# Nanobody substitutions against an XRE family regulator

The target is an XRE family transcriptional regulator from Bacteroidota.

Target sequence: MESPSHLRHIGAMVKQAREYRGLSQEKLAENAALRRATIVDIELGKTNFEINTLVRIASALNFYLDVNLTPAD

Starting nanobody, numbered sequentially along the chain: QVQLQESGGGSVQAGGSLKLSCAASGRLSDDIMVGWFRQAPGQDREFVATILGGWLSLYADSVKGRFTISRDNAKNTGYLQMNSLKPEDTAVYYCAATDIDDPGFKESFKYWGQGTQVTVSS

Predicted starting complex, target first:
């Protein structure tokens, strides 16, 4: 079963941001105080996670995360 | 192949605002990541912002709270609203895009515009 689009999108953005900083998945996990497997699963869009996990990842990458609610029309 | 063309650059005094546009020749679906980068003379190209799915954005710390990335998929256009501009924001700004489902997707964006000059005078 294909992952929900929001998980795929978050995973792709985390991957792009990590690679922009030149970090391995292991090093990002270490910096964010997470397991490497957690980073792998997030980047693949395979797992739900708490929003604070995503904030910790963005902080470990020295990026500012912005999530927007836009009208569906 | 997607071609990107930036517009909206120019000169403005510090504290001013500019809105950059990035017109794409192809469809900007929700699976296309759009980004803005900038390069000042003698410096490496620097990440500014990315947006994916119209709801998820990342910003460099240096532009946090001053710049807003957005997109309009119906018009195949991305935008960068730049407020409270500083002389340090002076650079050529590049629009970039990549399809997150492209087998060659990597940290580098696949498609790049030619750049638009932004000059902020004190």
């Amino acid at each position: 079963m294909e992952s929900p689009s929001h998980l795929r999108h978050i995973g792709a953005m985390v991957k792009q941001a990590r690679e922009y900083r030149g970090l391995s998945q292991e090093k990002l996990a270490e910096n964010a105080a997470l397991r490497r497997a957690t980073i792998v699963d997030i980047e693949l869009g395979k797992t739900n996670f708490e929003i604070n996990t995503l904030v910790r990842i963005a902080s470990a990458l020295n990026f500012y995360l912005d999530v927007n609610l836009t009208p569906a029309d | 192949q997607v071609q990107l063309q930036e517009s909206g650059g120019g000169s403005v005094q510090a504290g001013g605002s500019l809105k950059l546009s990035c017109a794409a020749s192809g469809r900007l679906s929700d699976d296309i990541m759009v980004g803005w980068f900038r390069q000042a003379p003698g410096q490496d190209r620097e990440f500014v912002a990315t947006i994916l799915g119209g709801w998820l954005s990342l910003y460099a710390d240096s532009v946090k709270g001053r710049f807003t990335i957005s997109r309009d998929n119906a018009k195949n256009t991305g935008y960068l609203q730049m407020n409270s501009l500083k002389p340090e924001d002076t650079a050529v700004y590049y629009c970039a895009a990549t399809d997150i489902d492209d087998p060659g997707f990597k940290e580098s964006f696949k498609y790049w515009g030619q750049g638009t000059q932004v000059t902020v005078s004190s």

None of these binders has been made or tested, so every structure and binding effect is a prediction.

## Met33 to Tyr, Leu56 to Phe and Ile100 to Tyr

Can aromatic rings replace the binder's Met33, which rests on target Ala12, Met13 and Gln16, Leu56, on target His9, Ile10 and Met13, and Ile100, on target Ala12?

This trial comes out behind in the prediction, and the starting design remains the current lead. No reliable pose emerges. The rings may be too bulky for the helix face.

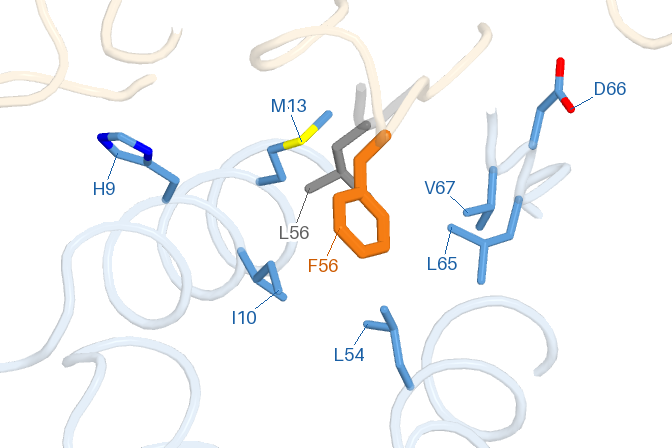
Leu56 to Phe near target His9, Ile10 and Met13, with the old side chain gray, the new one orange and target residues blue. The close-ups each come from a single predicted structure, whose polar contacts are dashed; only those that persist from model to model count as bonds in the text.

## Asp31 to Ala, Met33 to Ala and Gly54 to Ser

Binder Asp31 forms a salt bridge with target Arg8 and a hydrogen bond to His9, Met33 covers target Ala12, Met13 and Gln16, and Gly54 grazes target Thr70. How do small replacements fare?

They are predicted to bind far worse, with no dependable pose. Alanine offers neither aspartate's charge nor methionine's reach, and either loss could matter.

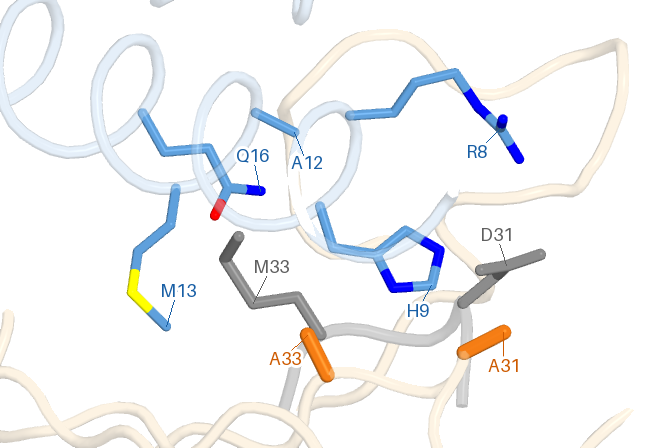
Met33 to Ala and Asp31 to Ala near target Arg8, His9 and Met13.

## Asp30 to Tyr and Leu58 to Phe

What happens when rings replace binder Asp30, whose backbone hydrogen-bonds to target His9, and Leu58, nestled against target Met13, Phe63 and Leu65?

The pair is expected to hurt greatly. The model cannot place the binder confidently, so contacts offer no explanation.

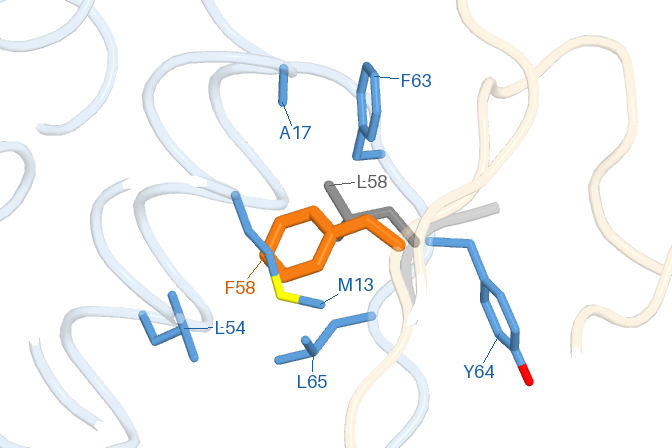
Leu58 to Phe near target Met13, Phe63 and Leu65.

## Leu58 to Phe, Tyr59 to Ile and Phe105 to Leu

Binder Tyr59 pairs its backbone with target Tyr64 and leans on Tyr64 and Asp66, while Phe105 touches target Lys15. What if both lose their rings as Leu58, beside target Met13, Phe63 and Leu65, gains one?

Predicted binding diminishes. Phe58 additionally reaches target Val14 and Ala17, but Ile59 keeps only its backbone bond to Tyr64 and packing on Asp66, and Leu105 loses contact. Binder Asp31 also loses its salt bridge, suggesting a shifted fit that outweighs the added packing.

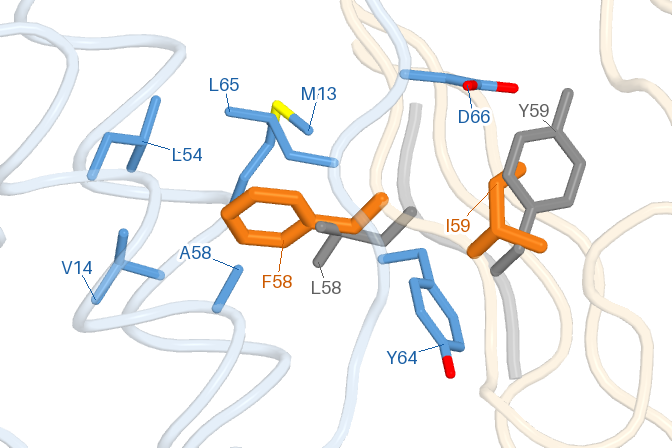
Leu58 to Phe and Tyr59 to Ile near target Met13, Val14, Tyr64 and Asp66.

## Asp31 to Thr and Glu107 to Gln

Binder Asp31 engages target Arg8 and His9, whereas Glu107 touches the like-charged target Glu19 and bonds to it through the backbone. What does neutralizing both do?

The variant falls far behind in the prediction and has no trustworthy pose. Losing the attraction to Arg8 may outweigh any relief near Glu19.

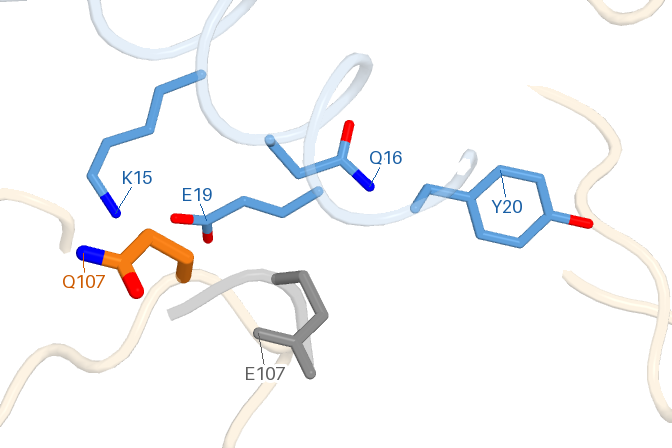
Glu107 to Gln, overlaid on the earlier pose, near target Gln16 and Glu19.

## Met33 to Thr and Lys106 to Glu

How does the binder respond to shortening Met33, which lies across target Ala12, Met13 and Gln16, while reversing the charge of Lys106, which brushes target Lys15 and Glu19?

It is predicted to bind worse, and its placement is uncertain. Threonine may be too short to fill methionine's space, though the new acid could contribute.

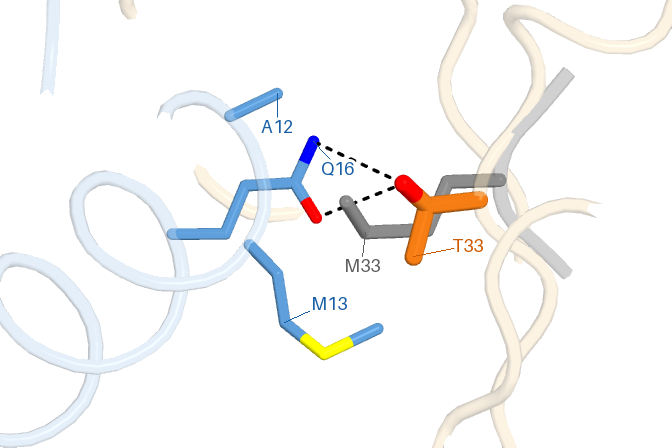
Met33 to Thr near target Ala12, Met13 and Gln16.

## Gly54 to Ala and Phe109 to Val

Binder Gly54 only skims target Thr70, and Phe109 sits against target Gln16. What comes of enlarging the first and shrinking the second?

These substitutions are expected to hurt. Ala54 makes only glancing contact with target Asn68 and Thr70, Val109 loses Gln16, and binder Asp31 loses its salt bridge. The missing ring is a plausible cause.

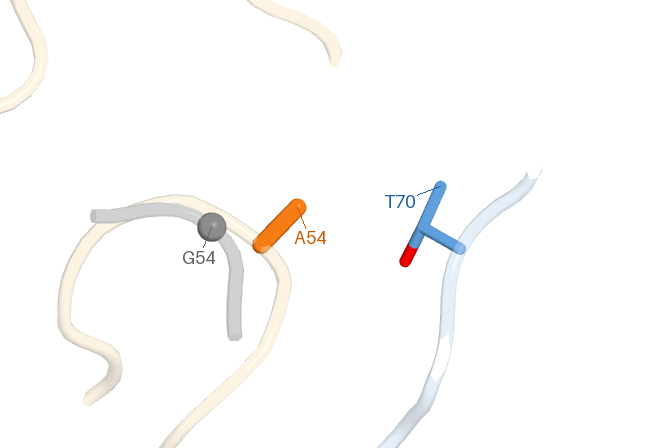
Gly54 to Ala beside target Thr70.

## Asp31 to Ser and Tyr59 to Ala

Can shorter side chains stand in for binder Asp31, partner to target Arg8 and His9, and Tyr59, which lies along target Tyr64 and Asp66?

Predicted binding drops sharply, and no convincing pose forms. Removing a salt bridge and strand packing together probably weakens separate anchors at once.

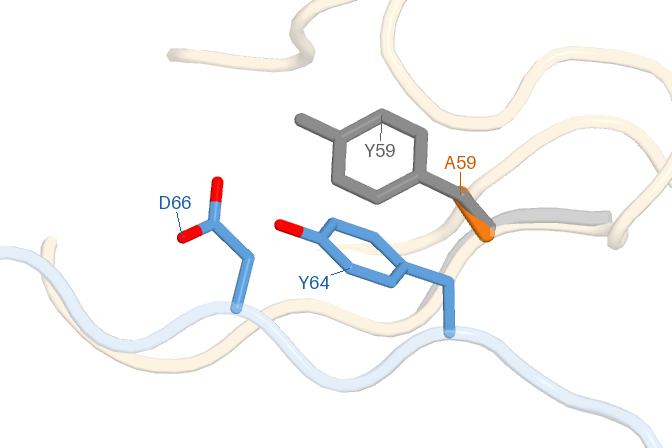
Tyr59 to Ala near target Tyr64 and Asp66.

## Glu107 to Gly and Ser108 to Gly

What do glycines do in CDR3, where binder Glu107 sits against target Glu19 with a backbone hydrogen bond and Ser108 has no lasting target contact?

This design comes out ahead in the prediction and becomes the current lead, carrying both substitutions. Gly107 only brushes target Lys15, Gln16 and Glu19, and Gly108 has no steady partner. Relief of repulsion between the glutamates is the likely reason, though loop flexibility may also count.

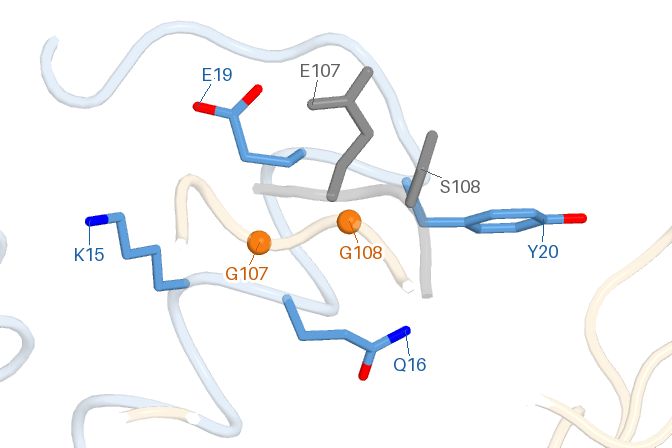
Glu107 to Gly and Ser108 to Gly near target Lys15, Gln16 and Glu19.

## Leu52 to Ile, Gly53 to Leu and Phe105 to Glu

Binder Leu52 rests on target His9, which Gly53 grazes, and Phe105 now contacts target Ala12 and Lys15, bonding to the latter through its backbone. What follows from changing all three?

Predicted binding is about the same, so the current lead stays. Ile52 adds target Met13 and Leu53 meets His6 and His9, but Glu105 makes no steady contact and binder Trp55 loses target His6 and Ile10. Gains and losses seem to cancel.

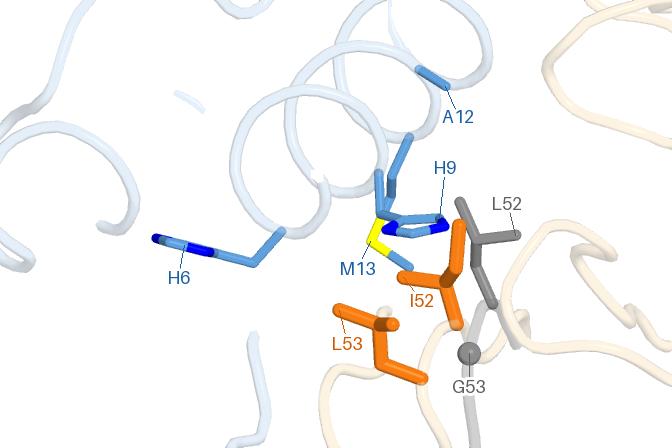
Leu52 to Ile and Gly53 to Leu near target His6, His9 and Met13.

## Leu52 to Val and Lys106 to Arg

Do conservative substitutions matter at binder Leu52, against target His9, and Lys106, in faint contact with target Lys15 and Glu19?

They are predicted to boost binding, and both enter the current lead. Val52 touches target His9 and Met13, while Arg106 stays peripheral. Binder Asp30 and Ile100 also pick up His9. Compact valine may let the helix settle closer, although its effect is not isolated.

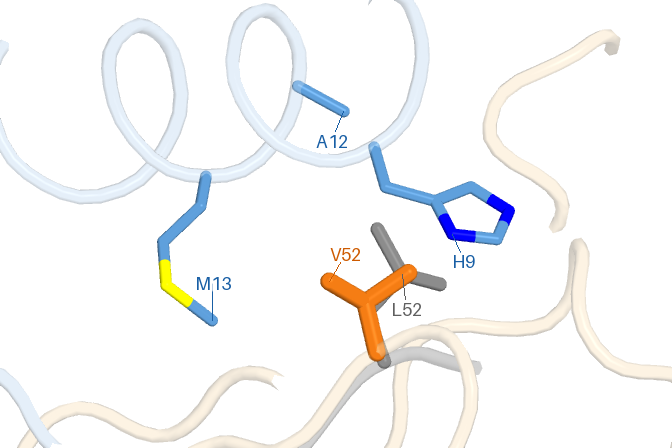
Leu52 to Val near target His9, Ala12 and Met13.

## Pro103 to Ile and Phe105 to Glu

Binder Pro103 has no steady partner, while Phe105 lies on target Ala12 and Lys15. What if the hydrophobic side chain effectively moves from 105 to 103?

The prediction is essentially level, and the current lead is kept. Ile103 takes up target Ala12 and Gln16 as Glu105 disengages. Binder Gly107 gains a backbone bond to target Gln16, but Asp101 loses its salt bridge to target Arg8, perhaps offsetting the gains.

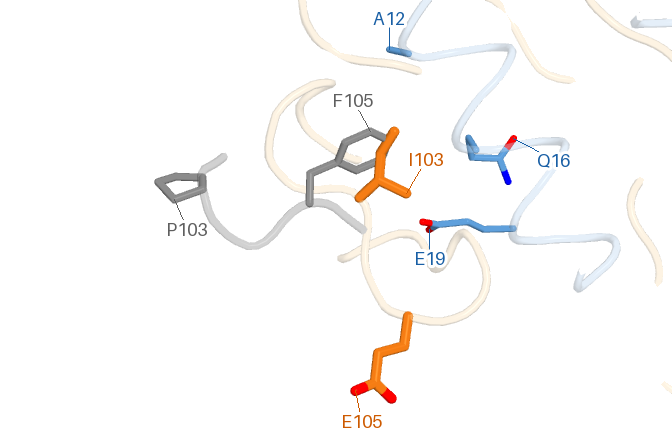
Pro103 to Ile and Phe105 to Glu near target Ala12, Gln16 and Glu19, with the old binder overlaid on the new pose.

## Leu56 to Lys and Leu58 to Phe

Binder Leu56 now touches target Ile10, Met13 and Leu65, and Leu58 touches target Met13, Phe63 and Leu65. How does this patch take a charge and a ring?

The variant is predicted to bind much worse and finds no reliable pose. Phe58 has been accommodated before, so suspicion falls more on lysine's charge among nonpolar residues.

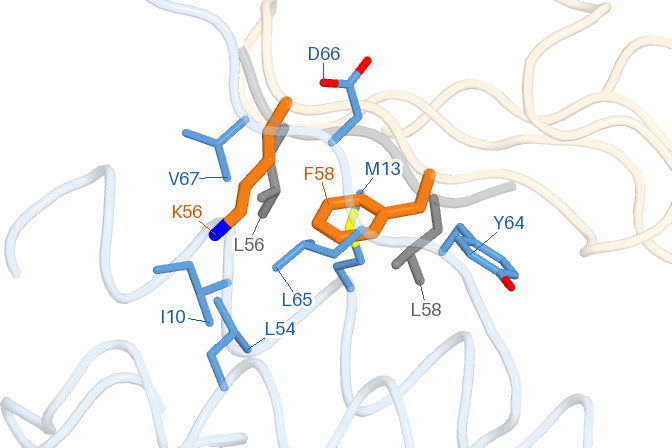
Leu58 to Phe and Leu56 to Lys, overlaid on the earlier pose, near target Ile10, Met13 and Leu65.

## Val34 to Ile, Phe105 to Glu and Gly108 to Ser

Of these binder residues, only Phe105 steadily touches the target, at Ala12 and Lys15. What results from making it acidic, enlarging Val34 and restoring Ser108?

The combination is expected to help, and all three carry into the current lead. None of the new residues holds a target contact, but binder Gly107 gains backbone hydrogen bonds to target Gln16 and Glu19, and Ile100 shifts from target His9 to Arg8. CDR3 may be better seated. Glu105 also appears in both level trials, so it cannot take the credit alone.

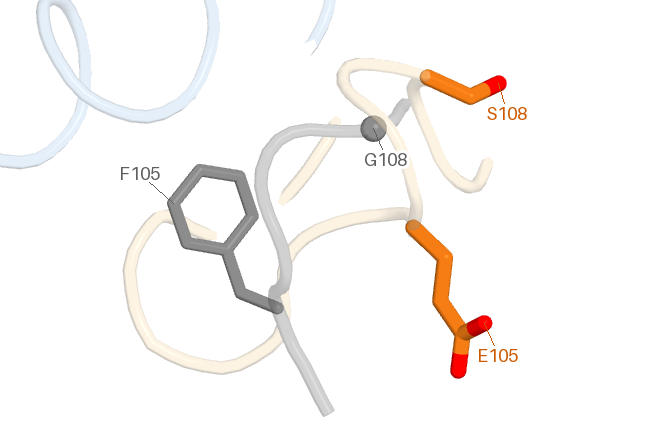
Phe105 to Glu and Gly108 to Ser, with the old binder overlaid on the new pose and no target residue close enough to draw.

## Met33 to Ile and Ile51 to Tyr

Can a branched residue replace binder Met33 against target Ala12, Met13 and Gln16, while a ring replaces Ile51, which skims target Met13?

This trial lands far behind in the prediction. Ile33 no longer reaches Met13, and Tyr51 still only skims it. Hydrogen bonds from binder Trp55 to target His9 and Gly107 to target Gln16 disappear. Methionine's length and flexibility probably matter, though Tyr51 could also disturb CDR2.

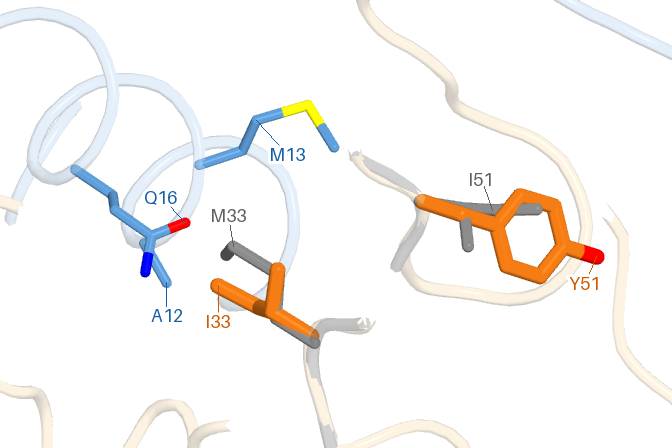
Met33 to Ile and Ile51 to Tyr near target Ala12, Met13 and Gln16.

## Asp31 to Arg, Val52 to Thr and Tyr59 to Thr

Binder Asp31 engages target Arg8 and His9, Val52 touches target His9 and Met13, and Tyr59 bonds to target Tyr64's backbone while resting on Asp66. How do an arginine and two threonines compare?

They are predicted to diminish binding. Thr52 keeps its packing and adds a hydrogen bond to His9, but Arg31 loses the salt bridge and Thr59 retains only its backbone bond. Binder Asp61 also loses its bond to target Tyr64. Placing a positive charge near Arg8 probably contributes.

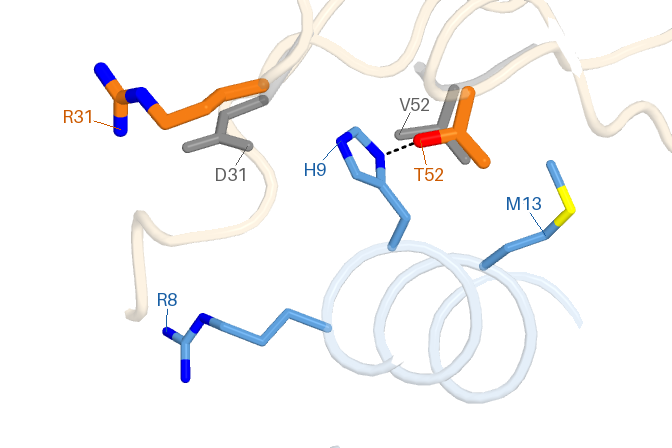
Val52 to Thr and Asp31 to Arg near target Arg8, His9 and Met13.

## Ile51 to Gln, Tyr59 to Ile and Ile100 to Tyr

What happens on replacing binder Ile51, just touching target Met13, Tyr59, along target Tyr64 and Asp66, and Ile100, against target Arg8 and Ala12?

The set is expected to hurt badly. Gln51 remains marginal, Ile59 keeps its backbone bond but trades Asp66 for packing on Tyr64, and Tyr100 loses steady contact. Binder Thr50 also leaves target Met13. The ring at 100 may not fit, and a polar residue at 51 may unsettle CDR2.

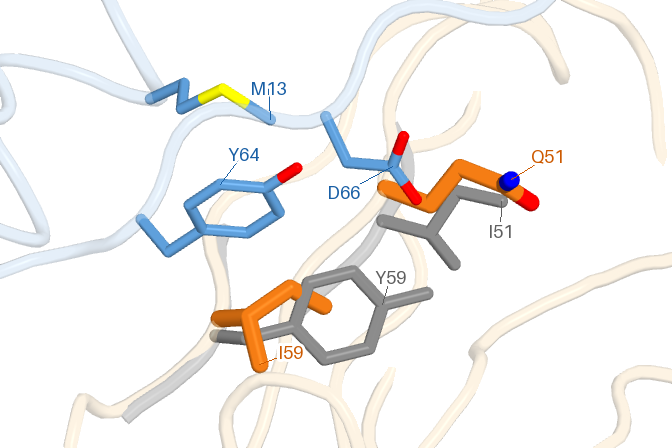
Tyr59 to Ile and Ile51 to Gln near target Met13, Tyr64 and Asp66.

## Asp101 to Glu and Gly107 to Phe

Binder Asp101 forms a salt bridge with target Arg8, and Gly107's backbone bonds to target Gln16 and Glu19. What do larger residues bring?

The design is predicted to bind worse. Glu101 preserves the bridge, while Phe107 reaches target Tyr20 and keeps the Gln16 bond but loses Glu19, which binder Ser108 picks up. Binder Trp55 loses its bond to target His9. The loop may be strained, but the contacts do not clearly explain the decline.

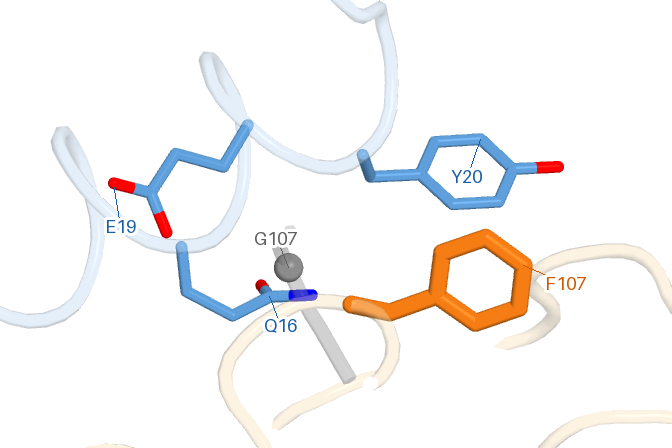
Gly107 to Phe near target Gln16, Glu19 and Tyr20.

## Val52 to Ala and Ile100 to Val

What is the effect of trimming binder Val52, against target His9 and Met13, and Ile100, against target Arg8 and Ala12?

The trimmed variant comes out behind in the prediction. Ala52 loses Met13, Val100 exchanges Arg8 for His9, and binder Trp55 and Leu56 shed contacts with the same target helix. The smaller residues probably leave it less snugly held.

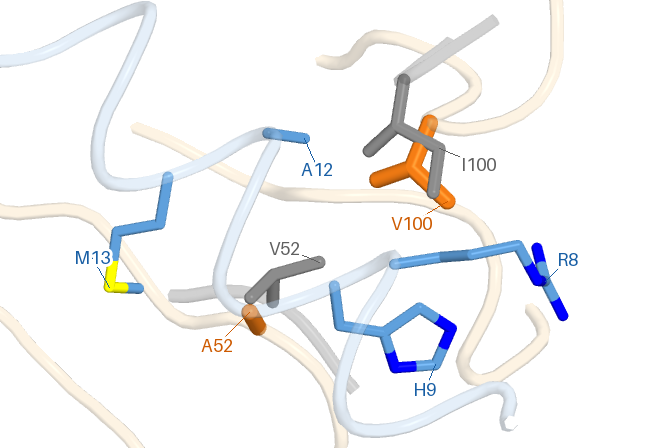
Ile100 to Val and Val52 to Ala near target Arg8, His9, Ala12 and Met13.

## The final design and what the target wants

The overall best differs from the start by Val34 to Ile, Leu52 to Val, Phe105 to Glu, Lys106 to Arg and Glu107 to Gly. It is predicted to bind far better, with a confidently modelled interface.

Final sequence: QVQLQESGGGSVQAGGSLKLSCAASGRLSDDIMIGWFRQAPGQDREFVATIVGGWLSLYADSVKGRFTISRDNAKNTGYLQMNSLKPEDTAVYYCAATDIDDPGERGSFKYWGQGTQVTVSS

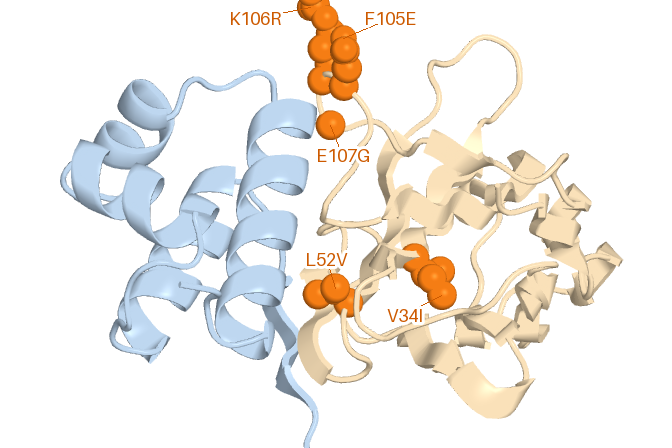
The whole final complex, with the target pale blue, the binder pale orange and side chains that differ from the start as orange spheres.

The predictions favor a close nonpolar fit along the target helix bearing His9, Ile10, Ala12 and Met13. The binder supplies a long, flexible Met33, branched Val52 and Ile100, a broad Trp55, and leucines at 56 and 58 that also reach target Leu65. Alongside, the backbones of binder Trp55, Ser57 and Tyr59 pair with target Asn68, Asp66 and Tyr64. Binder Phe37 and Phe47 cover target Tyr20, and Phe109 covers target Gln16.

The favored designs offer target Arg8 acids at binder positions 31 and 101, and meet target Gln16 and Glu19 with the backbone of Gly107. The predictions argue against an acid beside Glu19, a charge at 56, rings at 56, 58 or 100, and replacing Asp31, Met33 or Tyr59. Because the substitutions come in groups, these preferences remain inferences.